# Editing a nanobody against a Micrarchaeota DUF2226 protein

The starting design is a 120-residue nanobody modelled against the strands of a DUF2226 domain-containing protein from Candidatus Micrarchaeota.

Target: MPLSVIHSFIHQTEEKTTSLTISLGDCRSGDCALFMTLSDKVNKNRVKLDADEVAGLADALEKNKSWSAFHTFTTLENVEKKNRISYNEGFFSVEGNTKIAMKLGDSERAAFKRVLEFAFNKMIEGKLEQGKKFEK

Starting binder: QVQLQESGGGLVQPGGSLRLSCAASGSVSSSDLMGWYRQTPGNQRELVATILSSDLTNYADSLKGRFTISRENAENTVYLQMNSLKPEDTAIYYCKYSRFDERNPLEEYWGQGTQVTVSS

The two are predicted to dock like this:
Amino acid sequence: MPLSVIHSFIHQTEEKTTSLTISLGDCRSGDCALFMTLSDKVNKNRVKLDADEVAGLADALEKNKSWSAFHTFTTLENVEKKNRISYNEGFFSVEGNTKIAMKLGDSERAAFKRVLEFAFNKMIEGKLEQGKKFEK
Amino acid sequence: QVQLQESGGGLVQPGGSLRLSCAASGSVSSSDLMGWYRQTPGNQRELVATILSSDLTNYADSLKGRFTISRENAENTVYLQMNSLKPEDTAIYYCKYSRFDERNPLEEYWGQGTQVTVSS
Repeated sequence: MPLSVIHSFIHQTEEKTTSLTISLGDCRSGDCALFMTLSDKVNKNRVKLDADEVAGLADALEKNKSWSAFHTFTTLENVEKKNRISYNEGFFSVEGNTKIAMKLGDSERAAFKRVLEFAFNKMIEGKLEQGKKFEK
Repeated sequence: QVQLQESGGGLVQPGGSLRLSCAASGSVSSSDLMGWYRQTPGNQRELVATILSSDLTNYADSLKGRFTISRENAENTVYLQMNSLKPEDTAIYYCKYSRFDERNPLEEYWGQGTQVTVSS
């Protein structure tokens, strides 16, 4: 499934580079999702958000309120794994086997919210377009 | 089920320094968010500093440069070094511990507070 990168945030120190990349799937299918990849030099945590989660996170960023989502998936070895996505007090985190986090400044919060709003609209447009295909 | 023990407050002259500490015990993780807030009578608690890891910290804009938060990984203890103290820094300082539990509600735990008084 092709993904289009919408925006990235990169934080770099002498010891560590952390990036948050926000991508959108093909919304013409009417089932597109937003993907977020939070990575450092060693680890990468990627999560998929549906439209309701995208809206919820955007609201949390705007109001600086805590927000989280809990995702469960099964590995190829049939082992259940869990990811936690969270925002609290300026820190955005995705935790799987390890926790990767980024401290968002005010400008980054504002930009992240606007990117999420854009993605939400595209996801809703995809749902509307899919609905037209089933009528008649 | 987190317990917080604060210490290090007291009376100090303007320009002085104090070091607050807060030890977390119980069901704790060194990857959970900890920090310091302060409160004066009649006002809400305001952010002082928070720390997720040694390189992920946040400060109230007005306090950056004078106050430094740090974390000792082995003991789940955070410290607040307060330098160049001013009378307006007089407040009760509260330690806060935050985490999302397995079912995703935010859990917040607060210490009882330690008084810092800056007066000549």

Numbering is sequential along each chain, not by an antibody scheme. All structures and binding effects are computed, not measured, and may be mistaken.

The binder's CDR3 lays Phe100 across the target's strands, with Leu106 nearby. Binder Leu33, Leu52 and Leu56 gather around target Phe91, while binder Tyr37 and Lys96 engage target Glu89. Each mutant is made from the baseline, the best design so far.

## Mutant 1

What's the effect of Ser98Leu + Asn104Asp on binding?

Prediction: Strongly negative. In CDR3, Ser98 grazes target Asn88, and Asn104 makes a backbone hydrogen bond to target Ser68. The mutant has no reliable pose, so the effects of added bulk and added charge cannot be separated.

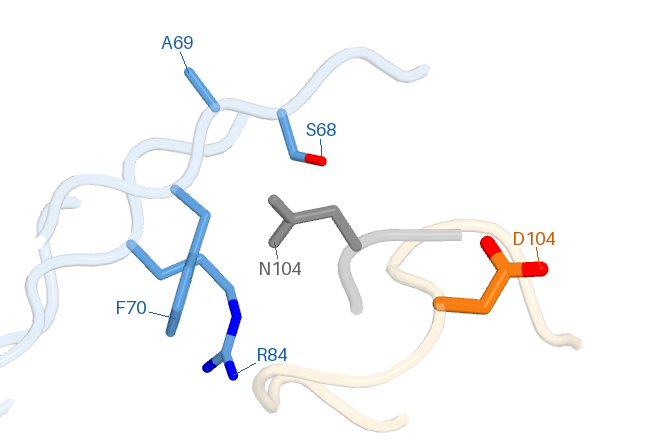
Asn104Asp, overlaid on the baseline pose near target Ser68 and Phe70, with the old side chain gray, the new one orange and target residues blue. These views use one predicted model apiece and draw its polar contacts as dashes; the text goes by what most predictions agree on, which may be fewer bonds.

## Mutant 2

Might Leu56Val + Phe100Ser + Glu102Leu be expected to bind more poorly?

Prediction: Yes, far more poorly. In the baseline, CDR2's Leu56 touches target Phe91 and Ala101, Phe100 covers a patch including target Trp67, Arg84 and Ser86, and Glu102 pairs with target Lys82. Shedding both packing surface and a salt bridge may explain why no convincing pose emerges.

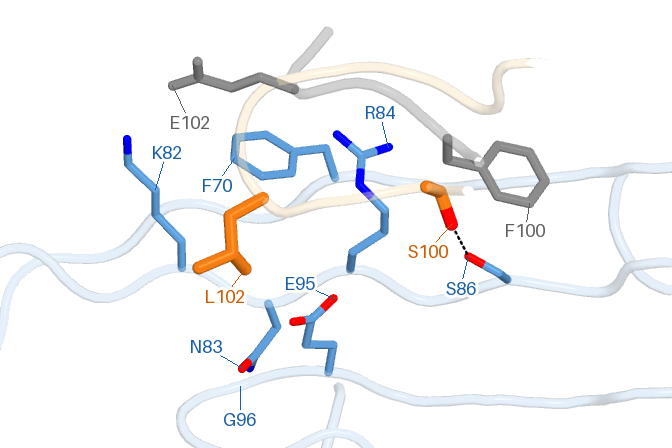
Phe100Ser and Glu102Leu near target Phe70, Lys82 and Arg84.

## Mutant 3

Does Ser31Gln + Leu52Tyr + Asn104Arg improve or worsen binding?

Prediction: Worsens it greatly. CDR1's Ser31 bonds through its backbone to target Lys99, and CDR2's Leu52 rests on target Phe91. All three replacements are larger, so crowding is plausible, but the model finds no dependable placement to show it.

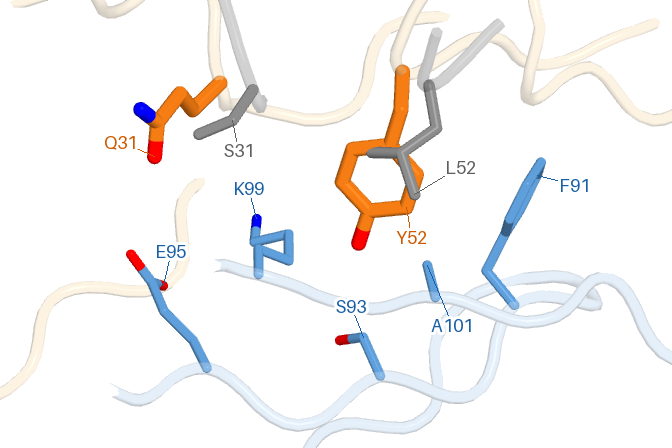
Leu52Tyr and Ser31Gln near target Phe91 and Lys99.

## Mutant 4

Imagine a binder differing from the baseline only by Asn104Ser. How would its affinity compare?

Prediction: Roughly unchanged. The backbone hydrogen bond to target Ser68 disappears and serine finds no lasting partner, suggesting that this bond contributes little here. The baseline stays.

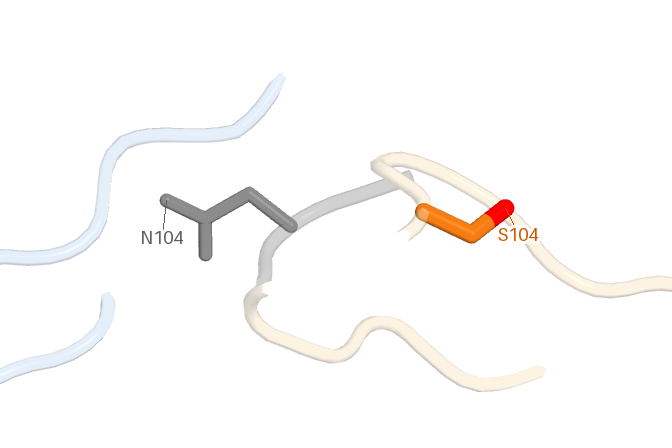
Asn104Ser, with the baseline overlaid on the mutant's pose.

## Mutant 5

How does Leu52Ile + Ser98Pro affect the thermodynamic favourability of binding?

Prediction: It drops sharply, with no trustworthy pose. Isoleucine could fit target Phe91 differently from leucine, and proline could distort CDR3 near target Asn88. Either may be responsible.

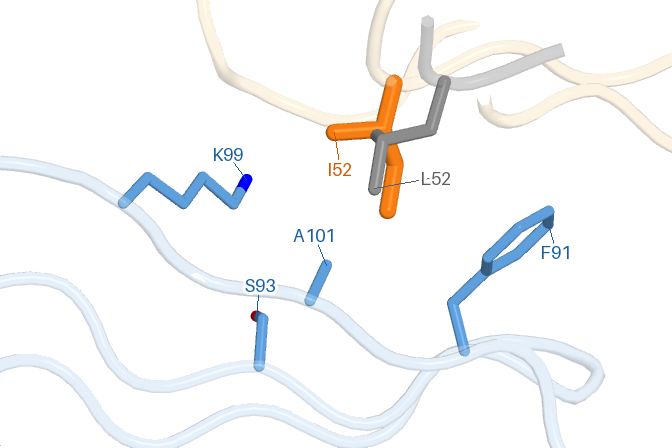
Leu52Ile near target Phe91 and Ala101.

## Mutant 6

How does Leu106Phe change affinity?

Prediction: Probably lowers it greatly. Leu106 nestles against target Ser66 and Asn88, and this edit alone leaves the model unable to place the binder confidently. A rigid ring may be a poor fit there.

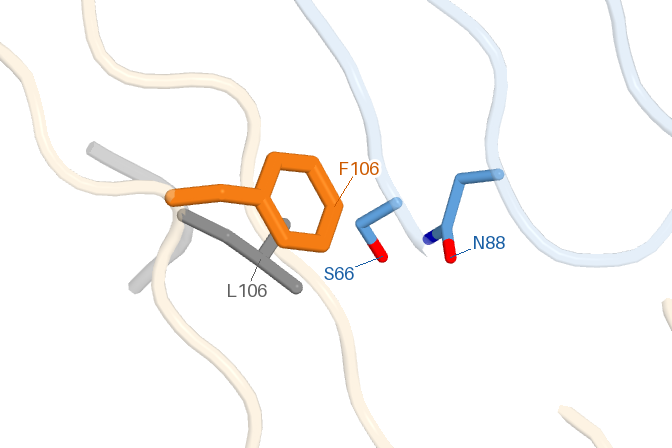
Leu106Phe near target Ser66 and Asn88.

## Mutant 7

What's the effect of Val28Thr + Ser31Thr + Asp101Thr?

Prediction: Positive. In CDR1, position 28 still has no stable contact, and Thr31 keeps the backbone bond to target Lys99. In CDR3, Asp101 only brushes target Arg84, whereas Thr101 bonds to it through the backbone. That bond may help, though no edit is tested alone. This becomes the baseline.

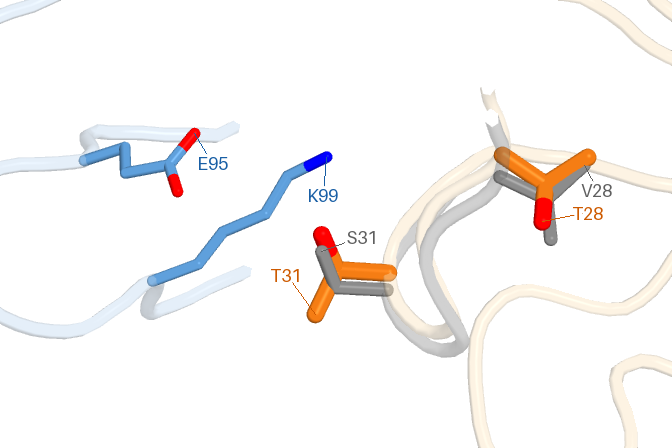
Ser31Thr and Val28Thr, with target Glu95 and Lys99.

## Mutant 8

Might Leu106Ile be expected to bind more poorly?

Prediction: Yes. Isoleucine retains target Ser66 and Asn88 and adds Ser68. Elsewhere, binder Asp32 gains a hydrogen bond to target Asn88, but binder Thr31 loses its bond to target Lys99 and binder Asp55 its salt bridge with target Lys16. Branching nearer the backbone may shift how the binder sits.

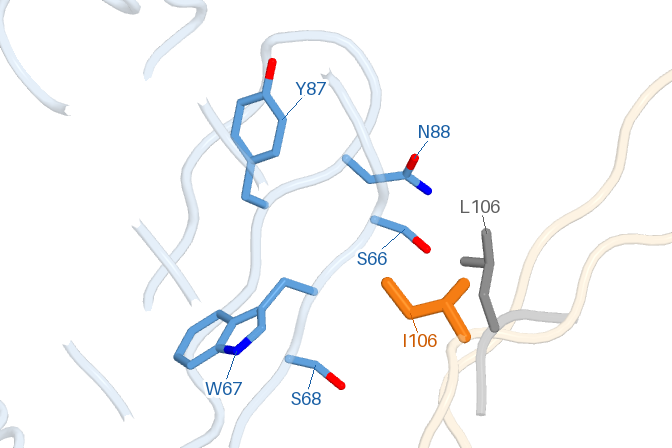
Leu106Ile near target Ser66, Ser68 and Asn88.

## Mutant 9

Does Ser98Leu + Asn104Ile improve or worsen binding?

Prediction: Worsens it severely, leaving no credible pose. In this baseline, Ser98 skims target Asn88 and Glu89, and Asn104 has no steady partner. Ser98Leu is shared with mutant 1, which makes it a suspect without isolating it.

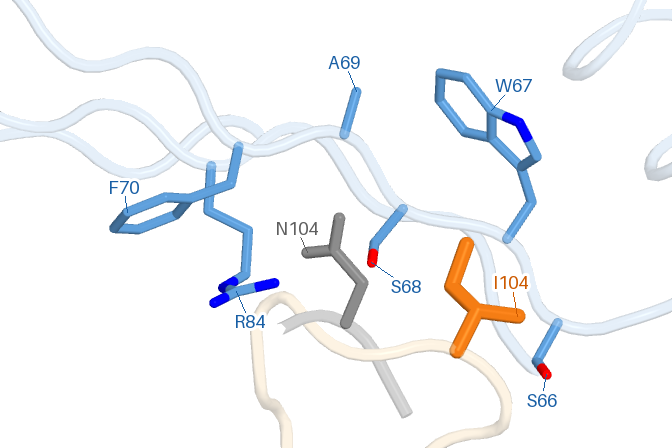
Asn104Ile, overlaid on the baseline pose near target Ser68 and Phe70.

## Mutant 10

Imagine the baseline with Leu56Ile + Ser98Thr + Phe100Glu. How would its affinity compare?

Prediction: Far lower, and the pose is unresolved. Leu56, against target Ala101, and Ser98 change modestly. Phe100 trades a broad ring for a charge that is costly to bury, even beside target Arg84. That is a plausible cause, though unproven.

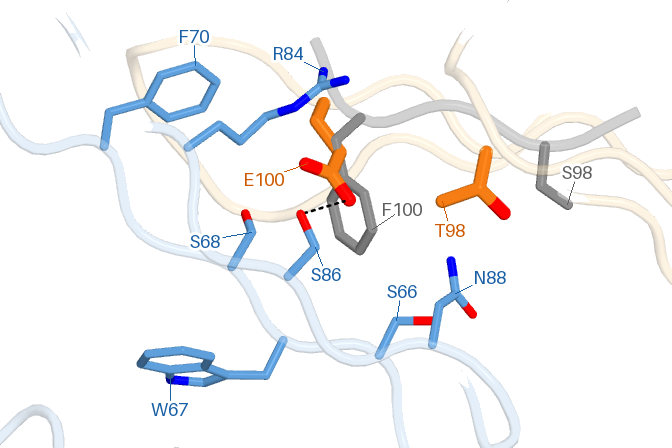
Phe100Glu and Ser98Thr near target Arg84, Ser86 and Asn88.

## Mutant 11

How does Leu33Tyr affect the thermodynamic favourability of binding?

Prediction: It goes up. This CDR1 position keeps target Phe91 and exchanges target Glu89 for Asn88. Binder Thr50 now touches target Glu89, and binder Glu108 no longer sits close to that like charge. Tyrosine's ring and hydroxyl may suit this mixed aromatic and polar surface. The edit joins the baseline.

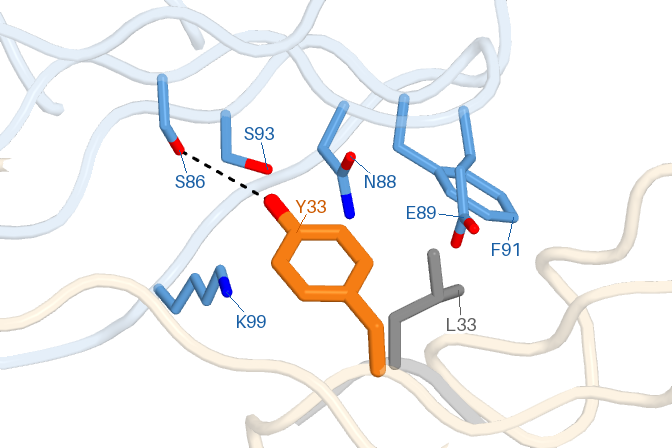
Leu33Tyr near target Ser86, Asn88 and Phe91.

## Mutant 12

How does Thr50Gly + Leu52Tyr + Leu106Tyr change affinity?

Prediction: Probably lowers it drastically, with no settled pose. Glycine removes the CDR2 side chain touching target Glu89. Rings replace Leu52, against target Phe91 and Lys99, and Leu106, against target Asn88. The latter echoes mutant 6, but any of the three could contribute.

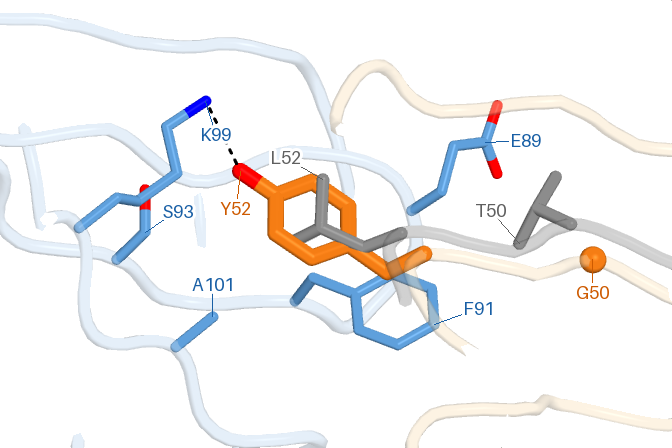
Leu52Tyr and Thr50Gly near target Glu89, Phe91 and Lys99.

## Mutant 13

What's the effect of Glu102Asn + Asn104Gly?

Prediction: Positive. Position 102 gives up its salt bridge with target Lys82, stays against target Phe70 and gains a hydrogen bond to that residue's backbone. Gly104 pairs backbone to backbone with target Ser68, where Asn104 had no lasting contact.

The pose shifts: binder Tyr33 reaches target Ser86 and framework Tyr37 and Leu47 meet target Glu89, while binder Thr31 leaves target Lys99. Glycine's flexibility may let CDR3 lie along the strand, although the two edits share the credit. Both enter the baseline.

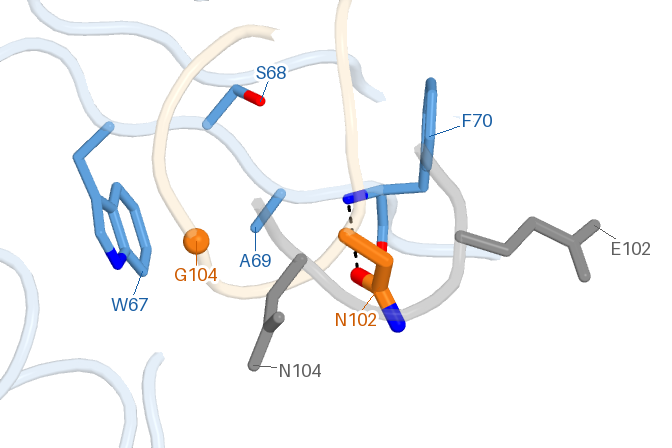
Glu102Asn and Asn104Gly near target Ser68 and Phe70, with the baseline overlaid on the new pose.

## Mutant 14

Might Leu106Met be expected to bind more poorly?

Prediction: Yes. Methionine reaches target Trp67, Ser68 and Ser86, but loses target Asn88 and leucine's backbone bond to target Ser66. Binder Thr101 and Arg103 also lose backbone pairing with target Ala69 and Ser68. Despite new bonds elsewhere, the longer side chain seems to disturb the loop's alignment.

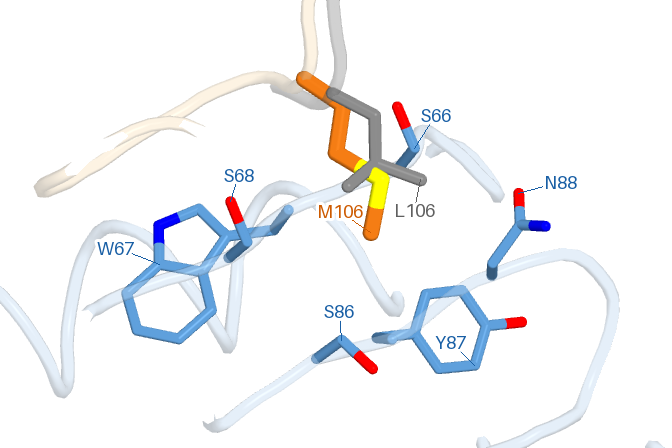
Leu106Met near target Ser66, Trp67 and Asn88.

## Mutant 15

Does Phe100Leu + Arg103Lys improve or worsen binding?

Prediction: Worsens it. Leucine touches the same target residues as Phe100, but with less surface. Arg103 forms salt bridges with target Asp50 and Glu53, whereas lysine keeps only the one to Asp50. Either loss could matter, and the baseline stays.

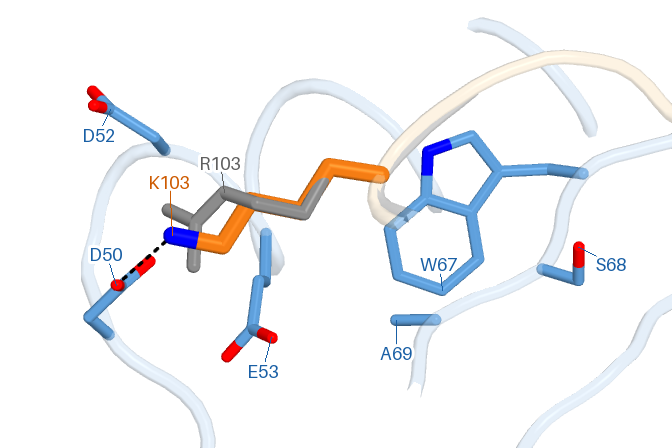
Arg103Lys near target Asp50 and Glu53.

## The resulting design

Mutant 13 is the best overall, carrying Val28Thr + Ser31Thr + Leu33Tyr + Asp101Thr + Glu102Asn + Asn104Gly. It is predicted to bind far better than the start, with a confidently modelled interface.

Final binder: QVQLQESGGGLVQPGGSLRLSCAASGSTSSTDYMGWYRQTPGNQRELVATILSSDLTNYADSLKGRFTISRENAENTVYLQMNSLKPEDTAIYYCKYSRFTNRGPLEEYWGQGTQVTVSS

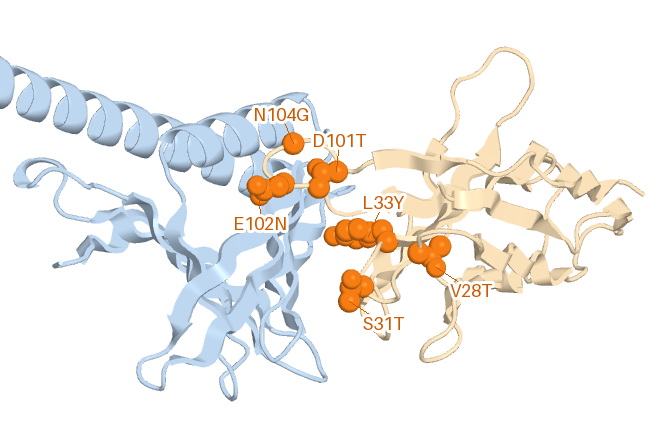
The final complex, with the target pale blue, the binder pale orange and side chains that differ from the start as orange spheres.

## What this target wants

The predictions favor a CDR3 that hydrogen-bonds along target Ser68 to Phe70, here through Thr101, Asn102, Arg103 and a flexible Gly104. They also favor keeping the broad ring of binder Phe100 against target Phe70, Arg84 and Ser86, and binder Arg103 bridging target Asp50 and Glu53. Binder position 106 does best as leucine, against target Ser66 and Asn88.

Outside CDR3, the models prefer tyrosine at binder position 33, hydrogen-bonding to target Ser86. Binder Leu56 supplies nonpolar cover for target Phe91, Tyr37 bonds to target Glu89, and Asn58 and Asp61 offer polar and acidic partners for target Lys103.

The clearest thing to avoid is reshaping binder Leu106, since even similar side chains are predicted to weaken binding. Replacing binder Leu52, Leu56, Ser98 or Phe100 also fares poorly, though these are tested only alongside other edits.